# Mutating an antibody Fv against an archaeal RING-type protein

The target is a RING-type domain-containing protein from Archaea, possibly just one domain of it.

Target sequence: MDEIPPPICAICKNNFKDEVDKLYYCICDTAVCEECINTVKTAQEYWECPKCGTKNKIEESRLFREKNI

Starting Fv, numbered sequentially along each chain: VH: QVQLQQSGPRLVRPSQTLSLTCAISGDSISGSLNFWSWIRQSPSRGLEWLGRTRVYGEITNDYAVSVKSRITVNPDTSRNQFTLQLNSVTPEDTALYYCARSGFEEEYGSYTGFDYWGQGTLVTVSS VL: QSALTQPASVSGSPGQSITISCTGTSSDVGLFDYVNWYQQHPDKAPKVLLYEVSERASGVSSRFSGSKSGNTASLTISGLQAEDQADYHCSSYAGPGQWVFGGGTKLTVL

Modelled complex:
């Protein structure tokens, strides 16, 4: 059952249903929004998931990392 | 059924290295999202988290800012144990030292706090 | 000095309810929902009661409940019993690789 992760920030609890491009997802499907990401950054390139503790690359954490090309 | 058994010396002289071992039974140190921590307790500071390790593909170590320059936590997967080394100790490092597990419950997708603790080791740092 | 502030002691009578507070900052308790509570009897290791503010650990009585408002988390013990006499500690995630504890609260059952 491969569902799209819920678009709710784990920190502020806001719903980003129409703004999922503002979310960063951990491999455990926990999301943190761009307003909250700085509270869990370990370095400029990484953030720590507050739920599972995984260090995730920021640039690889967007659910939809599309280019228009 | 998870049990944590601590061992190591109870008296350490100032400037030496405090070394403790935590042996794990009923669980494996590797292959899960569980974290394995060292925590100490003293009358003046209460409980104080010191550092942790996780072995899940890669080793993840994190250390409390207060001891970061002096601490190492090492997993030993072949012996199913992990160690604390705290360098350059002073009398302020006198405390009751615990190892503890931070269990990750996959069903809930959550850490359950420090759910299993060792028996504690009172370490005195004195001349 | 602990990072989280708890009252040094609280007391209650058998059958009553008591509440223990744990006050942090907007960078830990106020920011994250990863507050835990531990019970510690004399000469024993702490035992986890609650995690994620309000989730009871396995085998923990429903008499123990937790909540959070702003920068303050609360542990409530209802139907107070003699065996509840112990020290109680809160902890919180405080950002990457950091956990903080309260100073502890001694509960006396009168």
């Amino acid at each position: 059952m491969d569902e799209i992760p819920p678009p709710i920030c784990a920190i502020c609890k806001n719903n980003f249903k129409d703004e999922v491009d503002k979310l960063y997802y951990c491999i455990c499907d926990t999301a943190v929004c761009e307003e909250c990401i700085n509270t869990v950054k370990t370095a400029q390139e990484y953030w720590e998931c507050p739920k599972c503790g995984t260090k995730n690359k920021i640039e690889e954490s967007r659910l939809f990392r599309e280019k228009n090309i | 059924q998870v049990q944590l058994q601590q061992s190591g010396p109870r008296l350490v002289r100032p400037s030496q290295t405090l070394s403790l071992t935590c042996a794990i039974s009923g669980d494996s140190i590797s292959g899960s999202l569980n974290f394995w921590s060292w925590i100490r307790q003293s009358p003046s500071r209460g409980l104080e988290w010191l550092g942790r390790t996780r072995v899940y593909g890669e080793i993840t170590n994190d250390y409390a800012v207060s001891v970061k320059s002096r601490i190492t936590v090492n997993p030993d997967t072949s012996r199913n144990q992990f160690t604390l080394q705290l360098n350059s100790v002073t009398p302020e490092d006198t405390a009751l030292y615990y190892c503890a597990r931070s269990g990750f419950e996959e069903e809930y997708g959550s850490y359950t706090g420090f759910d299993y603790w060792g028996q504690g080791t009172l370490v005195t740092v004195s001349s | 000095q602990s990072a989280l502030t708890q009252p040094a002691s609280v007391s209650g009578s058998p059958g009553q309810s008591i509440t223990i507070s744990c006050t942090g900052t907007s960078s830990d308790v106020g920011l994250f929902d990863y507050v835990n509570w531990y019970q510690q009897h004399p000469d024993k290791a702490p035992k986890v009661l609650l995690y994620e503010v309000s989730e009871r650990a396995s085998g923990v009585s429903s008499r123990f409940s937790g909540s959070k408002s702003g920068n303050t988390a609360s542990l409530t013990i209802s139907g107070l019993q003699a065996e509840d006499q112990a020290d109680y500690h809160c902890s919180s995630y405080a950002g990457p690789g950091q956990w903080v504890f309260g100073g502890g609260t001694k509960l006396t059952v009168l």

All structures and outcomes here come from computation, and none has been measured in an experiment.

## The heavy chain near target C52 and G53

What do heavy-chain L33R in CDR-H1 and E106P and Y108S in CDR-H3 do to the starting design?

Result: Predicted binding is about the same. R33 reaches target C52 and hydrogen-bonds to target T54, while P106 makes no lasting contact. S108 gains a backbone hydrogen bond to target K51, but heavy-chain G109 loses its own. The starting design remains the template, the best design so far.

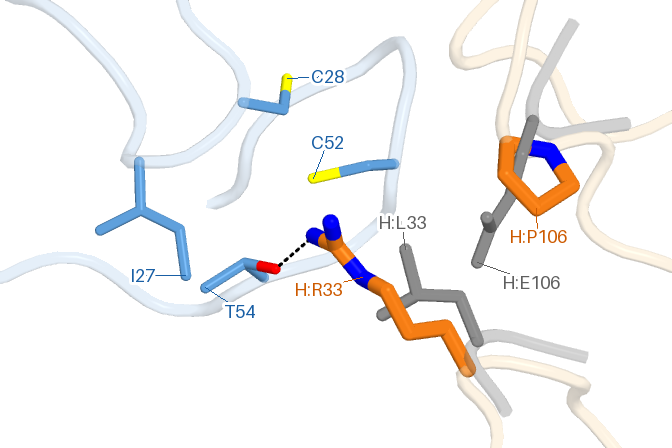
Heavy-chain L33R and E106P, old side chains gray and new ones orange, with target I27, C28, C52 and T54 in blue. Throughout, dashed lines are the polar contacts of just the one model drawn; some don't hold up in repeat predictions, and the text doesn't count them.

How does heavy-chain F35I, in CDR-H1, fare alone?

Result: It is expected to help, and the variant becomes the template. Both side chains rest against target G53. Heavy-chain R54 now meets target T54, while it and heavy-chain Y111 lose hydrogen bonds to the target C52 backbone. These contacts do not readily explain the gain.

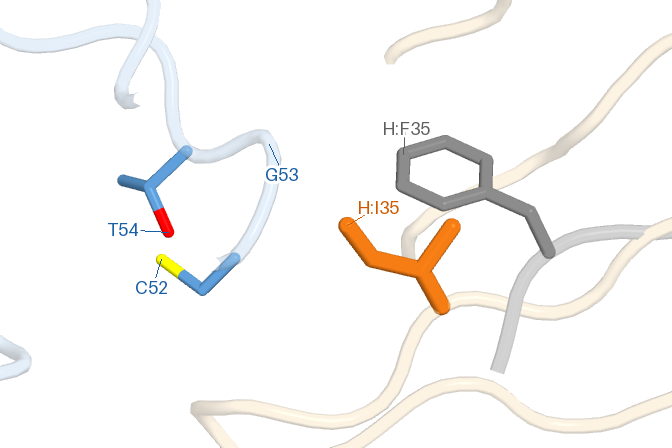
Heavy-chain F35I with target C52, G53 and T54.

## The light-chain loops and their heavy-chain neighbors

What if heavy-chain I35F and T112Y accompany light-chain Y34L?

Result: The variant is a poorer predicted binder and is set aside. In CDR-L1, L34 keeps the tyrosine's contact with target P50 but loses target K51. Position 112 stays off the target. Undoing the helpful F35I probably contributes, so Y34L cannot take all the blame.

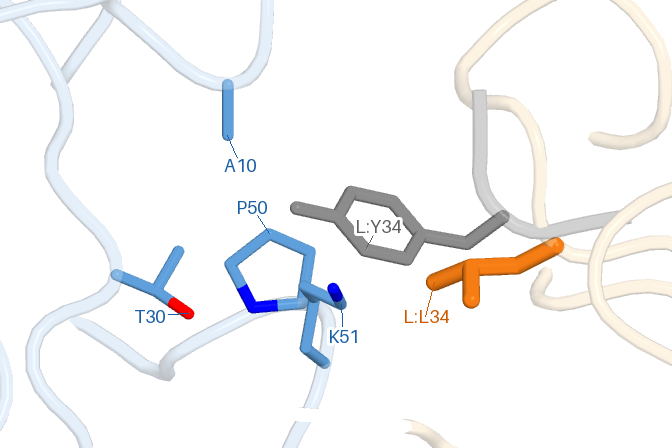
Light-chain Y34L with target A10, T30, P50 and K51.

What comes of heavy-chain S110D with light-chain Y93V and G97K?

Result: The variant scores far below the template and cannot be reliably placed on the target. In CDR-L3, Y93 lies against target P50, and both it and the G97 backbone hydrogen-bond to target E48. Valine lacks the tyrosine's ring and hydroxyl, a plausible cost, though no mutation is isolated.

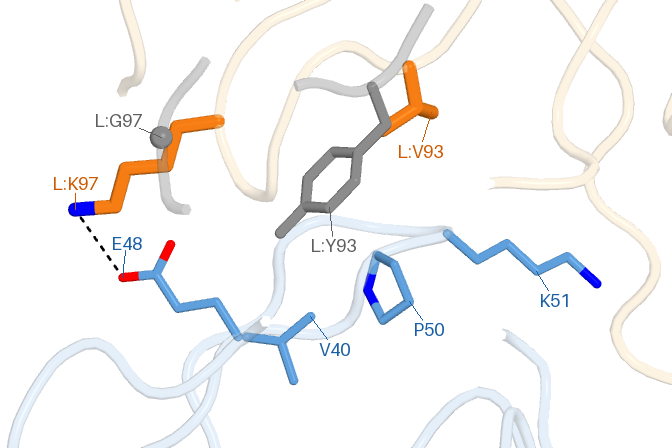
Light-chain Y93V and G97K with target V40, E48, P50 and K51.

How do heavy-chain L33I and R52N fare with light-chain Y34V?

Result: Predicted binding is far weaker, with no dependable model of the complex. Asparagine cannot keep the salt bridge from R52, in CDR-H2, to target E48. Valine offers less surface than Y34 to target P50 and K51. Either loss could matter.

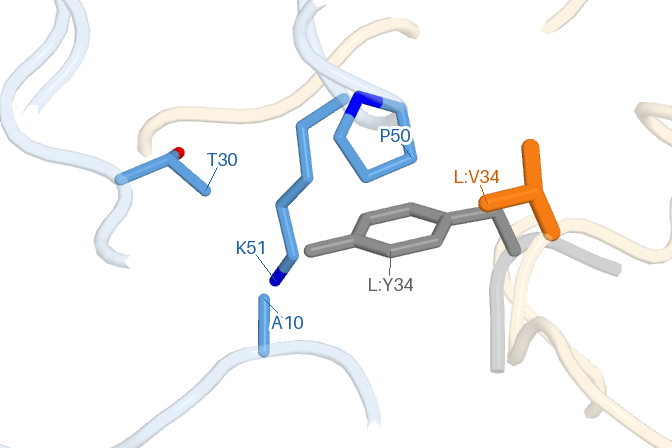
Light-chain Y34V with target A10, T30, P50 and K51.

What about heavy-chain N61E with light-chain L31F and G97D?

Result: The set is predicted to be harmless but brings no gain, so the template stays. F31 covers target I11 and T39 as leucine does, and E61 loses a faint contact with target K55. D97 keeps the backbone hydrogen bond to target E48 and forms a salt bridge with target K55, perhaps offset by repulsion from E48.

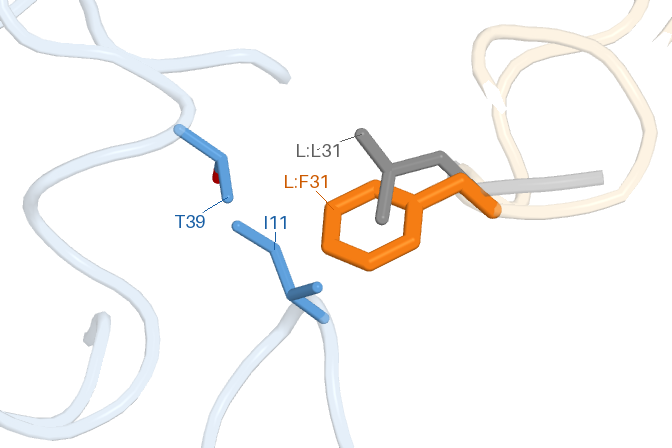
Light-chain L31F with target I11 and T39.

What follows from heavy-chain G109V with light-chain L31Y and G97K?

Result: The combination is expected to hurt badly, and no trustworthy binding geometry emerges. In the template, G109 grazes target K51, L31 meets target I11 and T39, and G97 bonds to target E48. All three residues grow, so crowding is possible, but the cause is unresolved.

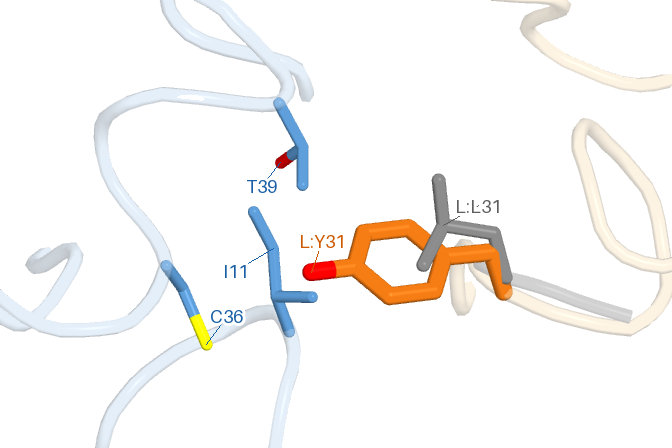
Light-chain L31Y, laid onto the template's pose, with target I11, C36 and T39.

How does the Fv respond to heavy-chain S110G with light-chain D33F and Y34L?

Result: It is a far poorer predicted binder, and its placement is uncertain. D33F removes the charge that pairs with target K13, and Y34L removes the ring lying against target P50 and K51. S110 only brushes target K51, so the CDR-L1 pair seems the likelier cause.

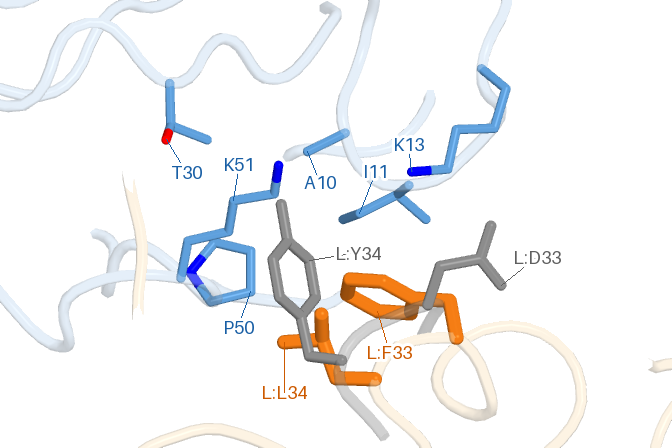
Light-chain Y34L and D33F with target A10, I11, K13, T30, P50 and K51.

## CDR-H1, CDR-H3 and the patch around target K13

What do heavy-chain L33F, I35Y and Y111F do together?

Result: They are predicted to be helpful, and all three enter the template. F33 settles against target C52, and Y35 hydrogen-bonds to the backbone of target G53, where isoleucine only packs. F111 turns a glancing contact with target K51 into a bond between backbones. Heavy-chain R54 also trades target T54 for the C52 backbone. Better pairing with this exposed backbone may explain the shared gain.

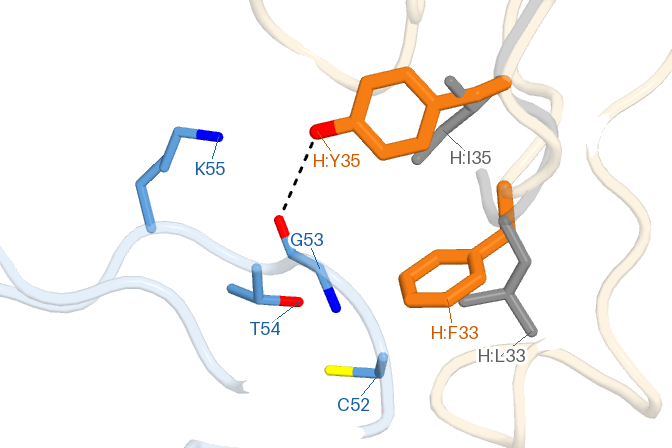
Heavy-chain L33F and I35Y, the old binder laid onto the new pose, with target C52, G53, T54 and K55.

What happens with heavy-chain E58S and Y108G plus light-chain D33P?

Result: The variant scores above the template and replaces it. P33 gives up the salt bridge to target K13 and instead nestles against target I11 and K13. G108 loses the tyrosine's contacts with target I27 and C28, and position 58 stays out of contact. Heavy-chain Y35, R54 and F104 gain contacts with target G53, T54 and K51, respectively. A closer overall fit may outweigh the losses, though no single mutation can be credited.

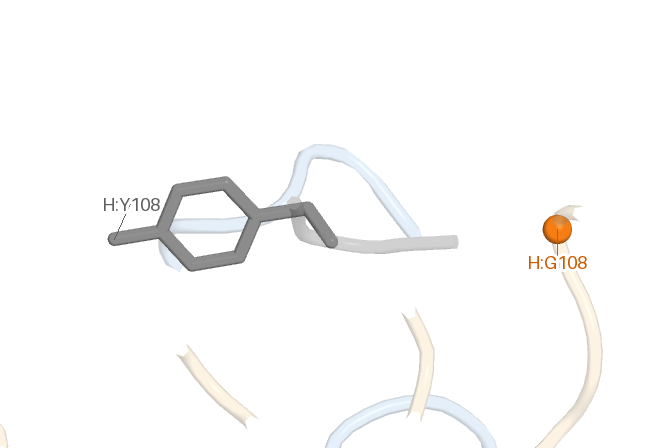
Heavy-chain Y108G, the old binder laid onto the new pose, with no target residue close enough to draw.

What does light-chain P33R do on its own?

Result: Predicted binding is far weaker, so proline stays. Arginine still touches target K13 but loses target I11, and it brings a positive charge beside the lysine. Hydrogen bonds from light-chain Y34 to target A10 and from heavy-chain F111 to target K51 also disappear. Repulsion and lost packing are the likely causes.

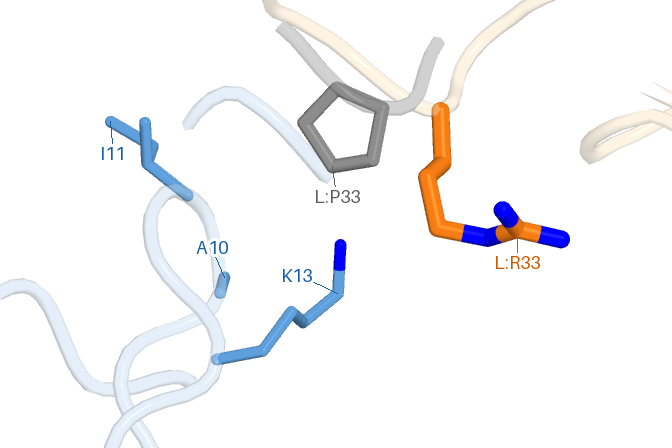
Light-chain P33R with target A10, I11 and K13.

## Around target E48, K51 and K55

How do heavy-chain G108E and S110D fare with light-chain P96H?

Result: They are expected to hurt greatly, leaving no credible model of the complex. P96 fits against target V40, T42 and E48, where histidine may be too bulky. S110 contacts target K51, while G108 is off the target. Acids in this loop might seem to suit that lysine, but no benefit shows in this combination.

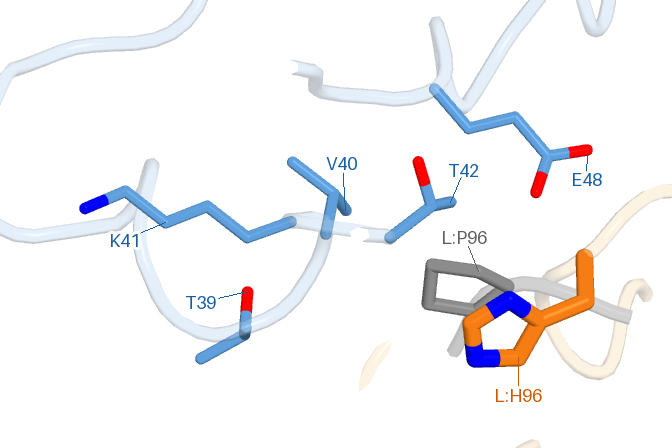
Light-chain P96H with target T39, V40, K41, T42 and E48.

What is the effect of heavy-chain T60S, in CDR-H2?

Result: The variant scores about level with the template, which is kept. Both side chains only skim target K55, so the methyl group seems dispensable. Heavy-chain F111 loses its backbone bond to target K51 at no evident cost, suggesting that this bond alone is not decisive.

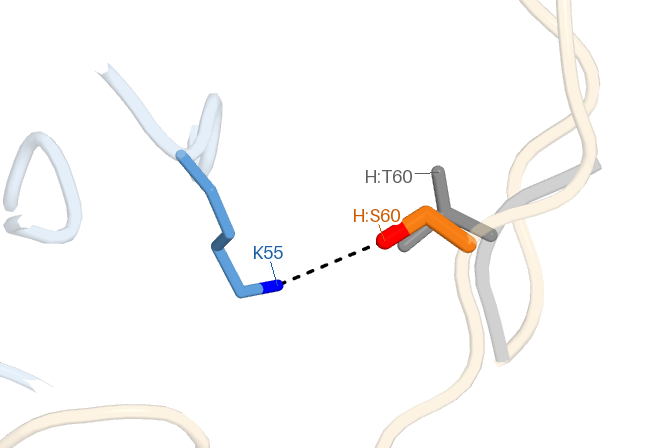
Heavy-chain T60S with target K55.

What if heavy-chain R52I and F111M join light-chain F32M?

Result: The set is predicted to be very harmful. The Fv shifts, and I52 loses the salt bridge to target E48, which heavy-chain R54 takes over. M111 only grazes target P50 and K51, whereas phenylalanine covers P50 through G53. M32 keeps target I11 but loses T39 and V40. Heavy-chain Y35 and R54 also lose their bonds to the target backbone. Flexible methionines may be poor substitutes for these rings, though R52I clouds the comparison.

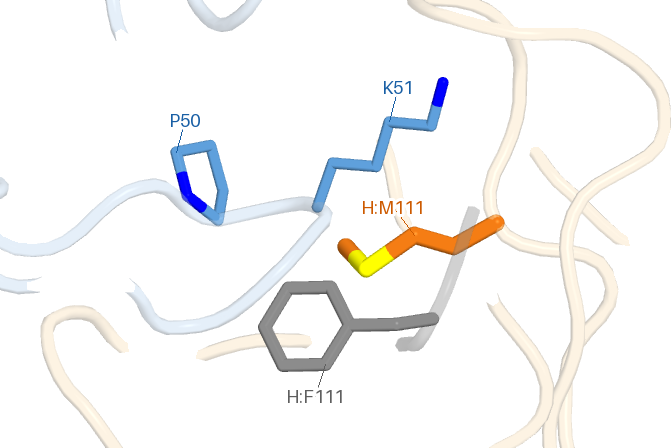
Heavy-chain F111M, the old binder laid onto the new pose, with target P50 and K51.

How does light-chain Y34R fare alone?

Result: It scores far below the template, and no reliable binding mode is found. Y34 hydrogen-bonds to the target A10 backbone and lies against target P50 and K51. Arginine probably loses that fit while adding positive charge near K51. The poorer variants carrying leucine or valine here are consistent with a need for tyrosine.

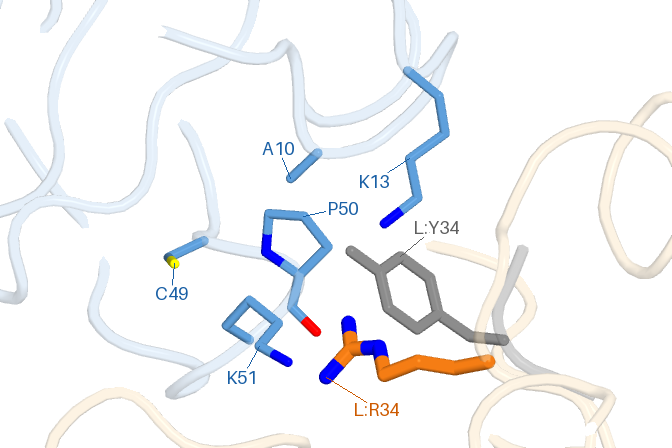
Light-chain Y34R, laid onto the template's pose, with target A10, K13, C49, P50 and K51.

What comes of heavy-chain R52I with light-chain Y34H and G97L?

Result: Predicted binding is much weaker, and the complex is too uncertain to interpret. Isoleucine cannot pair with target E48 as R52 does, and histidine may fall short of the tyrosine's reach to target A10. Leucine adds bulk where G97 skirts target E48. Their separate effects are unknown.

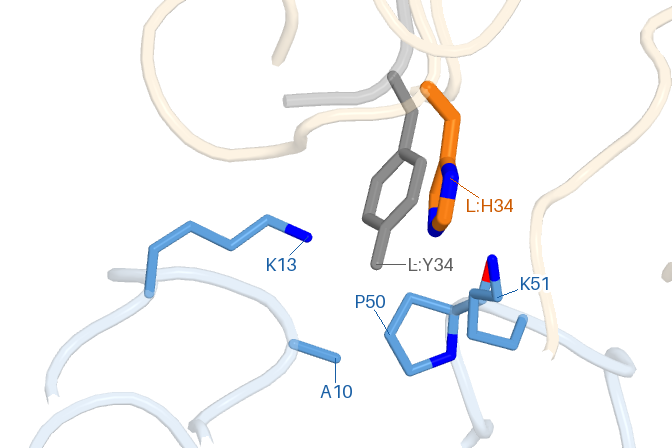
Light-chain Y34H, laid onto the template's pose, with target A10, K13, P50 and K51.

## The whole interface

The best design carries heavy-chain L33F, F35Y (by way of isoleucine), E58S, Y108G and Y111F, with light-chain D33P. It is a far better predicted binder than the start, although its interface is modelled with only moderate confidence.

Final Fv: VH: QVQLQQSGPRLVRPSQTLSLTCAISGDSISGSFNYWSWIRQSPSRGLEWLGRTRVYGSITNDYAVSVKSRITVNPDTSRNQFTLQLNSVTPEDTALYYCARSGFEEEGGSFTGFDYWGQGTLVTVSS VL: QSALTQPASVSGSPGQSITISCTGTSSDVGLFPYVNWYQQHPDKAPKVLLYEVSERASGVSSRFSGSKSGNTASLTISGLQAEDQADYHCSSYAGPGQWVFGGGTKLTVL

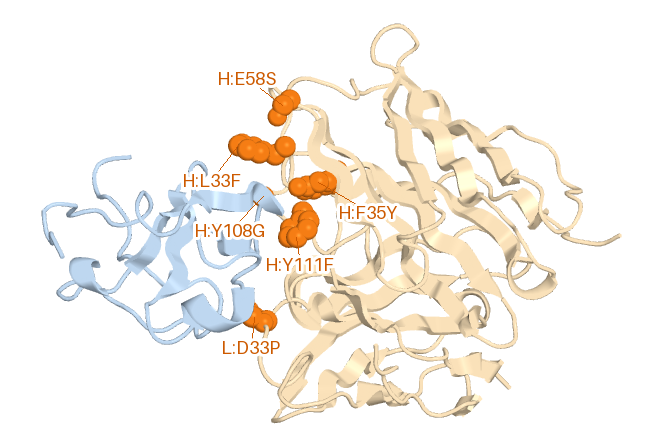
The whole final complex, target pale blue and binder pale orange, with side chains that differ from the start as orange spheres.

What does this target want from a binder?

The predictions favor aromatic packing and hydrogen bonds along target P50 to T54. Heavy-chain F33, F104 and F111 supply rings, while heavy-chain Y35 and R54 bond to the target backbone. Light-chain Y34 links this stretch to target A10, and every variant replacing it scores below its template.

Around target I11, T39 and V40, they favor nonpolar side chains: light-chain L31, F32, P33 and P96. Charged target residues find complementary partners, with E48 meeting heavy-chain R52 and light-chain Y93, K55 meeting heavy-chain D62, and K51 meeting light-chain E52.

The clearest thing to avoid is arginine at light-chain 33 or 34, near target K13 and K51. With less certainty, because the mutations come in groups, the predictions also disfavor replacing heavy-chain R52 or light-chain Y93 and P96, removing the rings at heavy-chain 111 and light-chain 32, and placing aspartate at heavy-chain 110 or lysine or leucine at light-chain 97.